# Fitting a minibinder to a DUF1934 protein

How can a small helical protein cover exposed aromatic rings while accommodating the charged and polar groups around them? That is the problem posed by this site, formed by strands and loops of a DUF1934 domain-containing protein from Desulfitobacterium. All structures and binding outcomes here are computed from models of the complex, not measured.

Target: MRKSARIQVKGIQVYPDGREDKQDSQVMGSFYKRQGDYYIVYQESEVTGMVGVSTALRVEKNKLTLNRMGAAEQRQIFEKDVLHHSTYVTPFASFYLGALAEEMEISLTELGGHITLKYKLFADDKKISQNTLMILIKEDTPQ

Starting binder, 67 residues: MPRRRTVAEEIERLAEEGADEIEELIREYGSEEEAIARFTRRLVPHDPELQYLLARPIRRVLERRRQ

Folding the sequences together gives this model.
Amino acid sequence: MRKSARIQVKGIQVYPDGREDKQDSQVMGSFYKRQGDYYIVYQESEVTGMVGVSTALRVEKNKLTLNRMGAAEQRQIFEKDVLHHSTYVTPFASFYLGALAEEMEISLTELGGHITLKYKLFADDKKISQNTLMILIKEDTPQ
Amino acid sequence: MPRRRTVAEEIERLAEEGADEIEELIREYGSEEEAIARFTRRLVPHDPELQYLLARPIRRVLERRRQ
Repeated sequence: MRKSARIQVKGIQVYPDGREDKQDSQVMGSFYKRQGDYYIVYQESEVTGMVGVSTALRVEKNKLTLNRMGAAEQRQIFEKDVLHHSTYVTPFASFYLGALAEEMEISLTELGGHITLKYKLFADDKKISQNTLMILIKEDTPQ
Repeated sequence: MPRRRTVAEEIERLAEEGADEIEELIREYGSEEEAIARFTRRLVPHDPELQYLLARPIRRVLERRRQ
């Protein structure tokens, strides 16, 4: 059964020249457990720049799979110390990217919790950023 | 085997193909910085890293067109 949840998503990117970008957004979405895995599903908004894209996270014991669908498509796997490639596709282009997760902290119950992911992003065999993704999930009005 | 286009090659292509739209955005918003930000967010949504990487090639294309 899918449950309504408040999902806070924070992102930090650090580039080779030392510049940082930060994002902090809160959306309403779905949070549920299915066959031992957690799922976090939400619609992107004008704040994230992506009306028309849905994002789904599948949280396994030692693996996080990010799936973007709609106007932009990507399936990126995160696994500690394993380089995973993905193809990020828009109507205008496709990009072959790699992600190497360095830290992955997952603390979830059926009532919510948090995820912290730190990873390096690669393009053309070069690191293009050091990223932190933090997700906080609060189930709406649990008792 | 066909060679996969690099990210750098794809970014350069997007900058070249998008130049007319970017110039229109500059006229609309009065700011090259704002135009580039809006163009890159539409082009590579959810990917601030690719948005960041696009900015310099875009500026290079715009400078070439002003000559």

Each mutant is made from, and compared with, the incumbent, meaning the best design so far.

## Helices 1 and 3

Is E10R tolerated without loss of affinity?

Prediction: No, much affinity is lost. In helix 1, the binder's Glu10 lies against target Ala93 and Phe95 and hydrogen-bonds to the backbone of Ser94. Arginine cannot accept such a bond, which may matter, but the mutant gives no reliable complex to inspect.

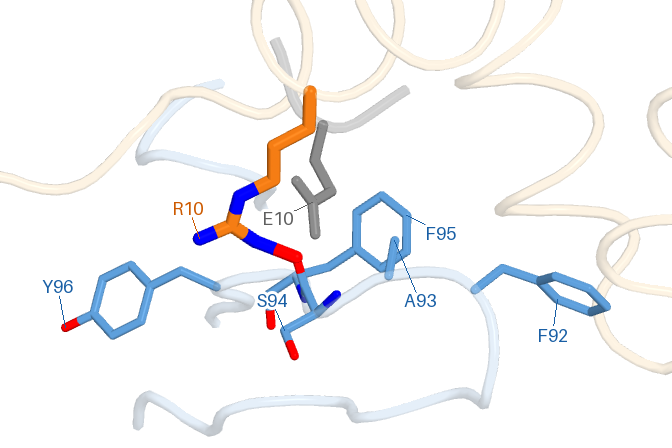
E10R, with the old side chain gray, the new one orange, and target residues including Ala93, Ser94 and Phe95 blue. Each close-up shows one of several predicted models, with close polar atoms joined by dashes; the description keeps to bonds found in a majority of the models.

Is the Y52I mutant an improvement over the incumbent?

Prediction: No, it is a long step backward. Tyr52, in binder helix 3, rests on target Tyr15 and Arg19 and hydrogen-bonds to Asp17. With isoleucine, the binder's placement is uncertain; a purely hydrocarbon side chain may suit this polar patch poorly.

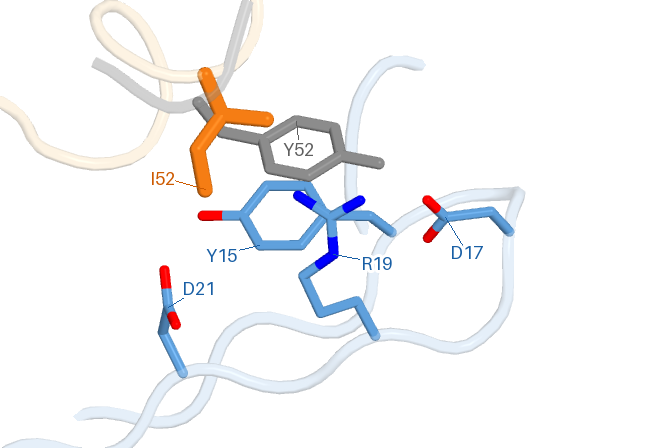
Y52I beside target Tyr15, Asp17 and Arg19.

## The loop between helices 2 and 3

Is binding better after H46V, or not?

Prediction: Better, yes, and this mutant becomes the incumbent. Binder His46 hydrogen-bonds to target Glu44 and, through its backbone, to Arg68, while touching Thr48, Met50 and Val53. Valine gives up both bonds and sits against target Glu44, Met50, Arg68 and Tyr88. A compact nonpolar group may fit well enough to outweigh that loss.

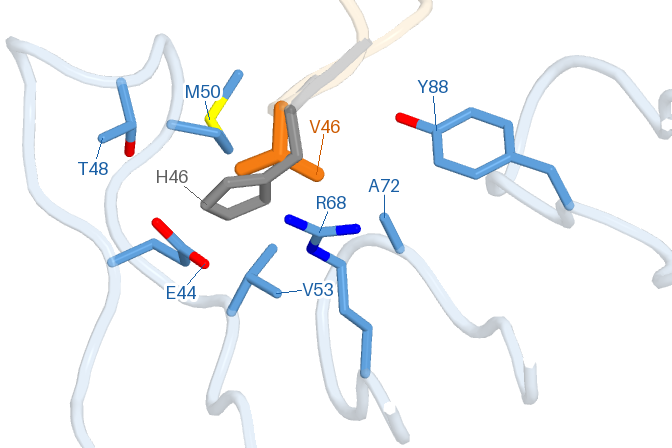
H46V among target Glu44, Met50, Arg68 and Tyr88.

Would P45F compromise the binder's hold on the target?

Prediction: Yes, it likely would. Binder Pro45 touches target Met50, and its backbone hydrogen-bonds to Tyr88. Phenylalanine keeps the methionine contact but loses the bond, suggesting that proline's rigid ring helps position the loop.

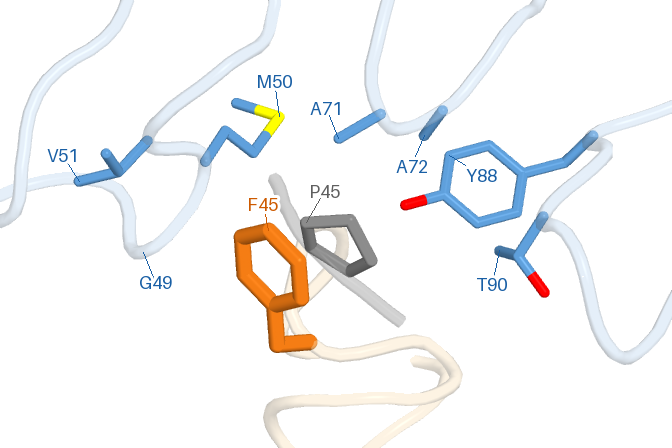
P45F near target Met50, Tyr88 and Thr90.

## The helices flanking the loop

Is the L14F mutant a weaker or stronger partner for the target?

Prediction: Far weaker, it appears. Leu14 of binder helix 1 meets target Ala93 in the incumbent. A rigid phenyl ring may be too bulky there, although no dependable model of the mutant complex confirms this.

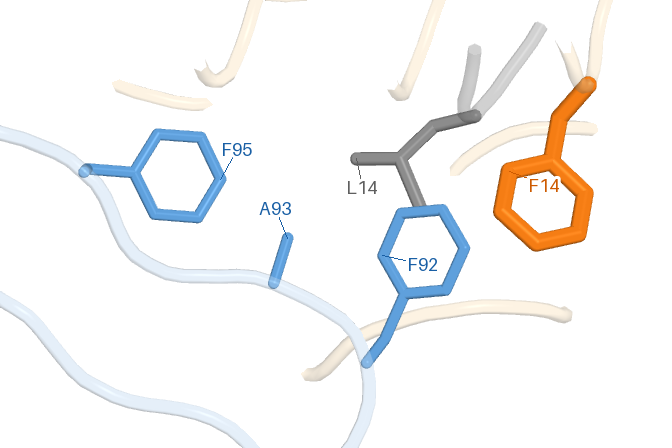
L14F next to target Phe92, Ala93 and Phe95.

Can the binder take Y52N without losing affinity?

Prediction: Yes, affinity is about unchanged, and the incumbent stays. Binder Asn52 still touches target Tyr15 and trades tyrosine's hydrogen bond with Asp17 for one with Arg19. A neutral polar group can apparently stand in for the large ring.

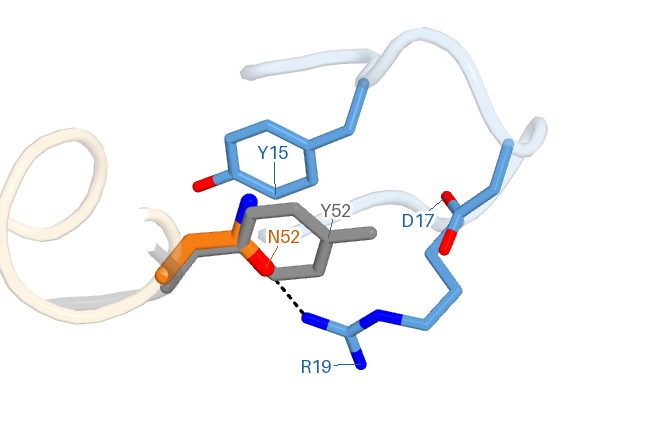
Y52N with target Tyr15, Asp17 and Arg19.

Does R13N improve on the incumbent?

Prediction: No, it is a step backward. Arg13 reaches from binder helix 1 to hydrogen-bond with the backbone of target Phe92. Asparagine, probably too short, makes no lasting contact, and a gained contact between binder Leu50 and target Leu97 does not compensate.

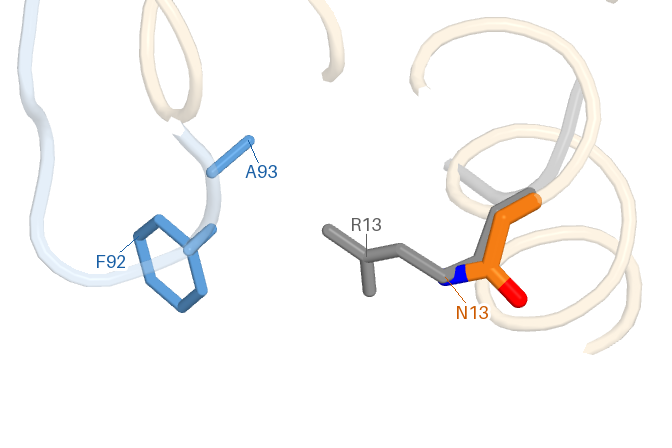
R13N near target Phe92 and Ala93.

## Around the target's charged residues

Does V46R make binding better, or not?

Prediction: It does not; binding is worse. Binder Val46 nestles among target Glu44, Met50, Arg68 and Tyr88, whereas arginine touches only Gly49. Its length, or repulsion from target Arg68, may keep it out. Extra contacts from binder Asp47 and Tyr52 do not rescue it.

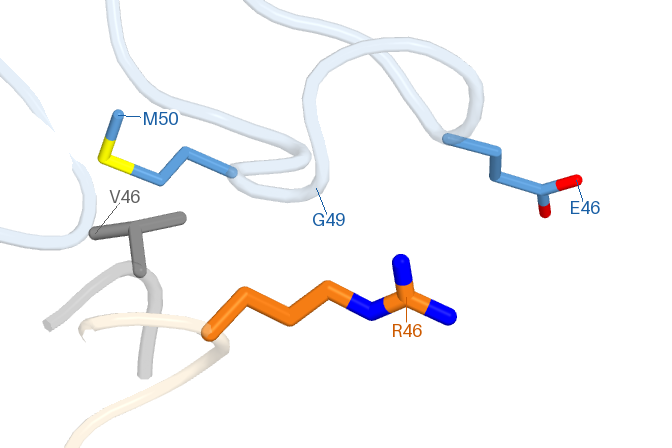
V46R near target Gly49 and Met50, with the old binder overlaid on the new pose.

Would V46D be likely to loosen the binder's hold?

Prediction: Yes, probably. Binder Asp46 keeps contact with target Met50 and forms a salt bridge with Arg68, but also sits near the negative Glu44. That repulsion, plus the cost of stripping water from a carboxylate, plausibly outweighs the bridge and the nonpolar contacts gained elsewhere.

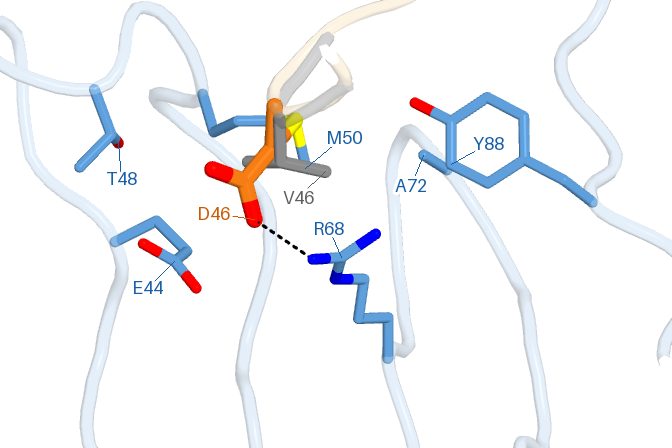
V46D among target Glu44, Met50 and Arg68.

Does Y52A make a weaker or stronger partner?

Prediction: Much weaker, it seems. The binder no longer settles into a credible position. A methyl group presumably replaces neither tyrosine's packing against target Tyr15 and Arg19 nor the hydrogen bonding that tyrosine and asparagine both offer.

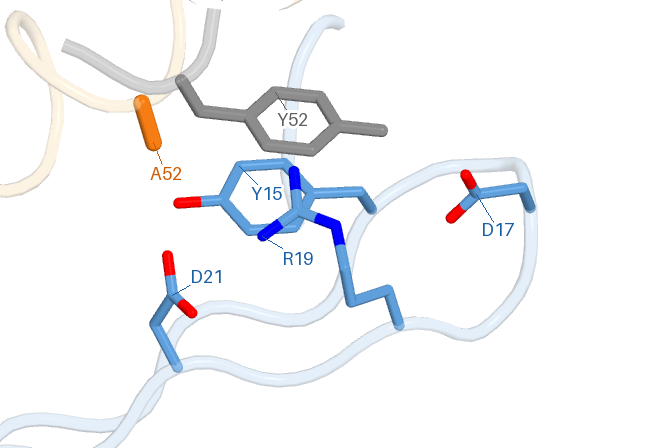
Y52A beside target Tyr15, Asp17 and Arg19.

## The aromatic patch and its borders

Is T6A+L43V tolerated without loss of affinity?

Prediction: Yes, and affinity even improves, so both swaps are carried forward. In the binder's opening loop, Ala6 only grazes target Asp124, which threonine leans on. In helix 2, Val43 preserves leucine's contact with target Phe92 and its backbone hydrogen bond to Thr90. Binder Ile11, Pro48 and Leu50 gain contacts with target Phe95, Gln23 and Leu97, respectively. The binder may seat more snugly, but neither swap can be credited alone.

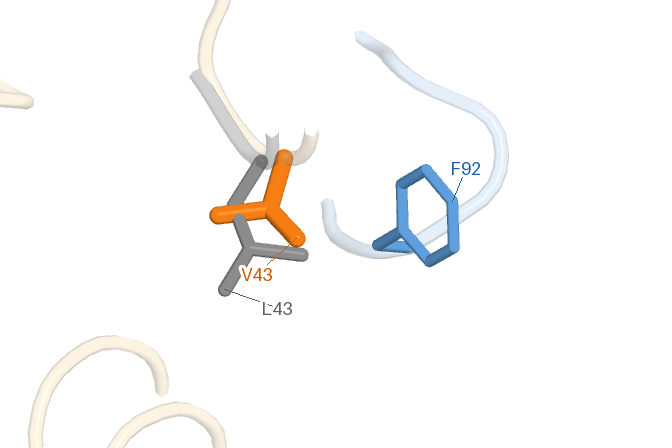
L43V next to target Phe92.

Is the D47N mutant an improvement over the incumbent?

Prediction: Yes, and it takes over as incumbent. This binder loop residue lies against target Tyr88 before and after, so the contacts do not explain the gain. One possibility is that a neutral amide is easier to shield from water than a charge.

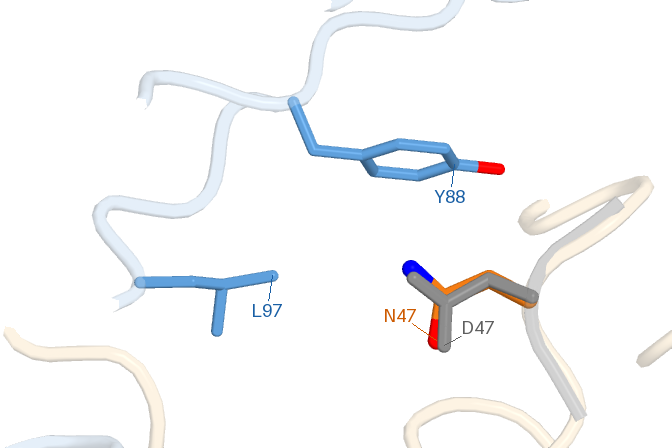
D47N with target Tyr88 and Leu97.

Is binding better after V44Y+Y52R, or not?

Prediction: No, it is far worse. In the binder's loop, Val44 touches target Tyr88 and Phe95, where tyrosine could be crowded. Replacing binder Tyr52 with arginine could bring a like charge beside target Arg19. No trustworthy complex emerges, and either swap or both may be responsible.

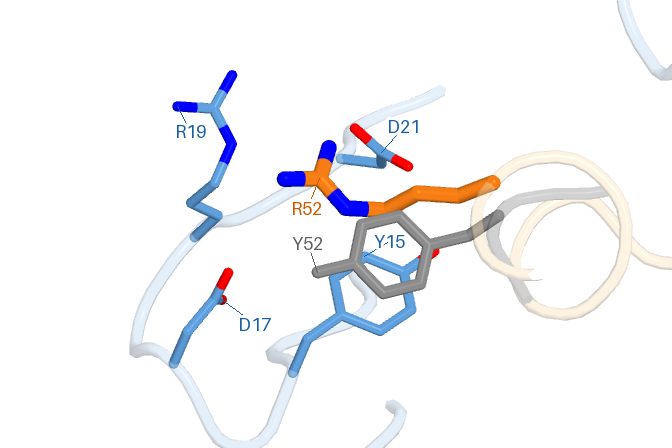
Y52R near target Tyr15, Asp17 and Arg19.

Would I11Y+Y52V compromise the hold on the target?

Prediction: Yes, likely severely. Tyr11 in binder helix 1 retains isoleucine's contact with target Phe95. Binder Val52 still meets target Tyr15 and Arg19 but cannot hydrogen-bond to Asp17. Binder Val7 also parts from target Ala123, and binder Ala8 loses its backbone bond to target Asp124. Both regions are disturbed, so the blame cannot be assigned.

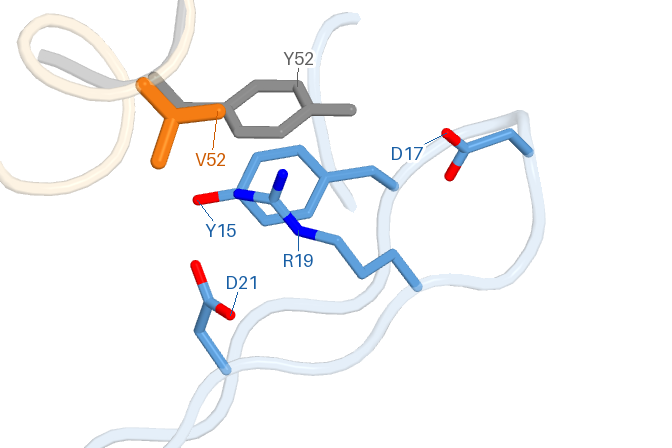
Y52V alongside target Tyr15, Asp17 and Arg19.

## From helix 2 into helix 3

Is the V43E mutant a weaker or stronger partner?

Prediction: Far weaker, it appears. Unlike valine, binder Glu43 hardly reaches target Phe92 and lacks the backbone bond to Thr90. The binder shifts, gaining loop contacts while its Arg4, Ala8 and Glu10 lose contacts with target Tyr96, Asp124 and Phe95, respectively. A charge seems ill suited to this aromatic neighbor.

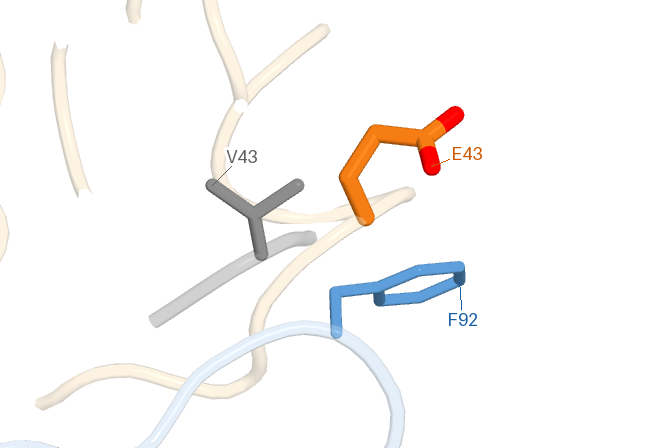
V43E beside target Phe92.

Is V46L+E49N tolerated with affinity intact?

Prediction: Yes, affinity is about the same, so the incumbent stays. Binder Val46 now touches target Glu44, Gly49, Val53 and Arg68; leucine keeps these and adds Met50 and a backbone bond to Arg68. In helix 3, Asn49 retains glutamate's contact with target Leu121 and bond to Asn131, leaves Gln13, and adds bonds to Tyr15 and Ser129. The added contacts bring no net gain, and the swaps may each be neutral or may cancel.

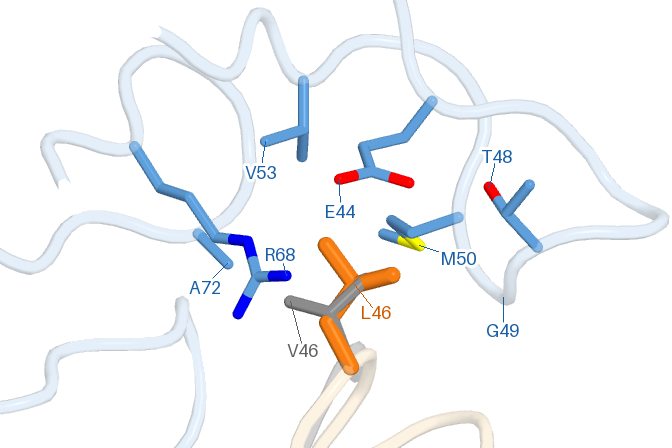
V46L among target Glu44, Met50, Val53 and Arg68.

## The whole interface

The best design carries T6A+L43V+H46V+D47N and is predicted to bind far better than the start, with a confidently modeled interface.

Final binder: MPRRRAVAEEIERLAEEGADEIEELIREYGSEEEAIARFTRRVVPVNPELQYLLARPIRRVLERRRQ

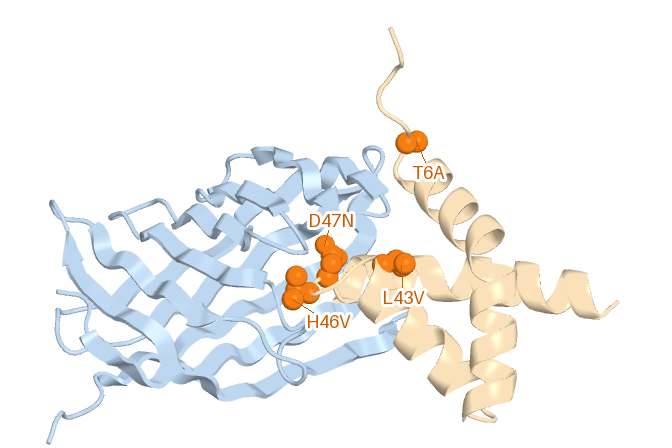
The final complex, with the target pale blue, the binder pale orange, and side chains that differ from the start as orange spheres.

What does this target want from a binder?

The predictions favor modestly sized nonpolar side chains over target Tyr88, Phe92 and Phe95, supplied by binder Val7, Ile11, Leu14, Val43, Val44 and Leu50. In the binder's loop they favor proline at 45, an aliphatic residue such as valine at 46, and neutral asparagine over aspartate at 47. Around that core they favor keeping binder Glu10 and Arg13, and a neutral hydrogen-bonding residue at 52, either tyrosine or asparagine.

In the binder, they disfavor phenylalanine at 14 or 45, charge reversal at 10, shortening Arg13 to asparagine, glutamate at 43, either charge at 46, and purely aliphatic side chains at 52.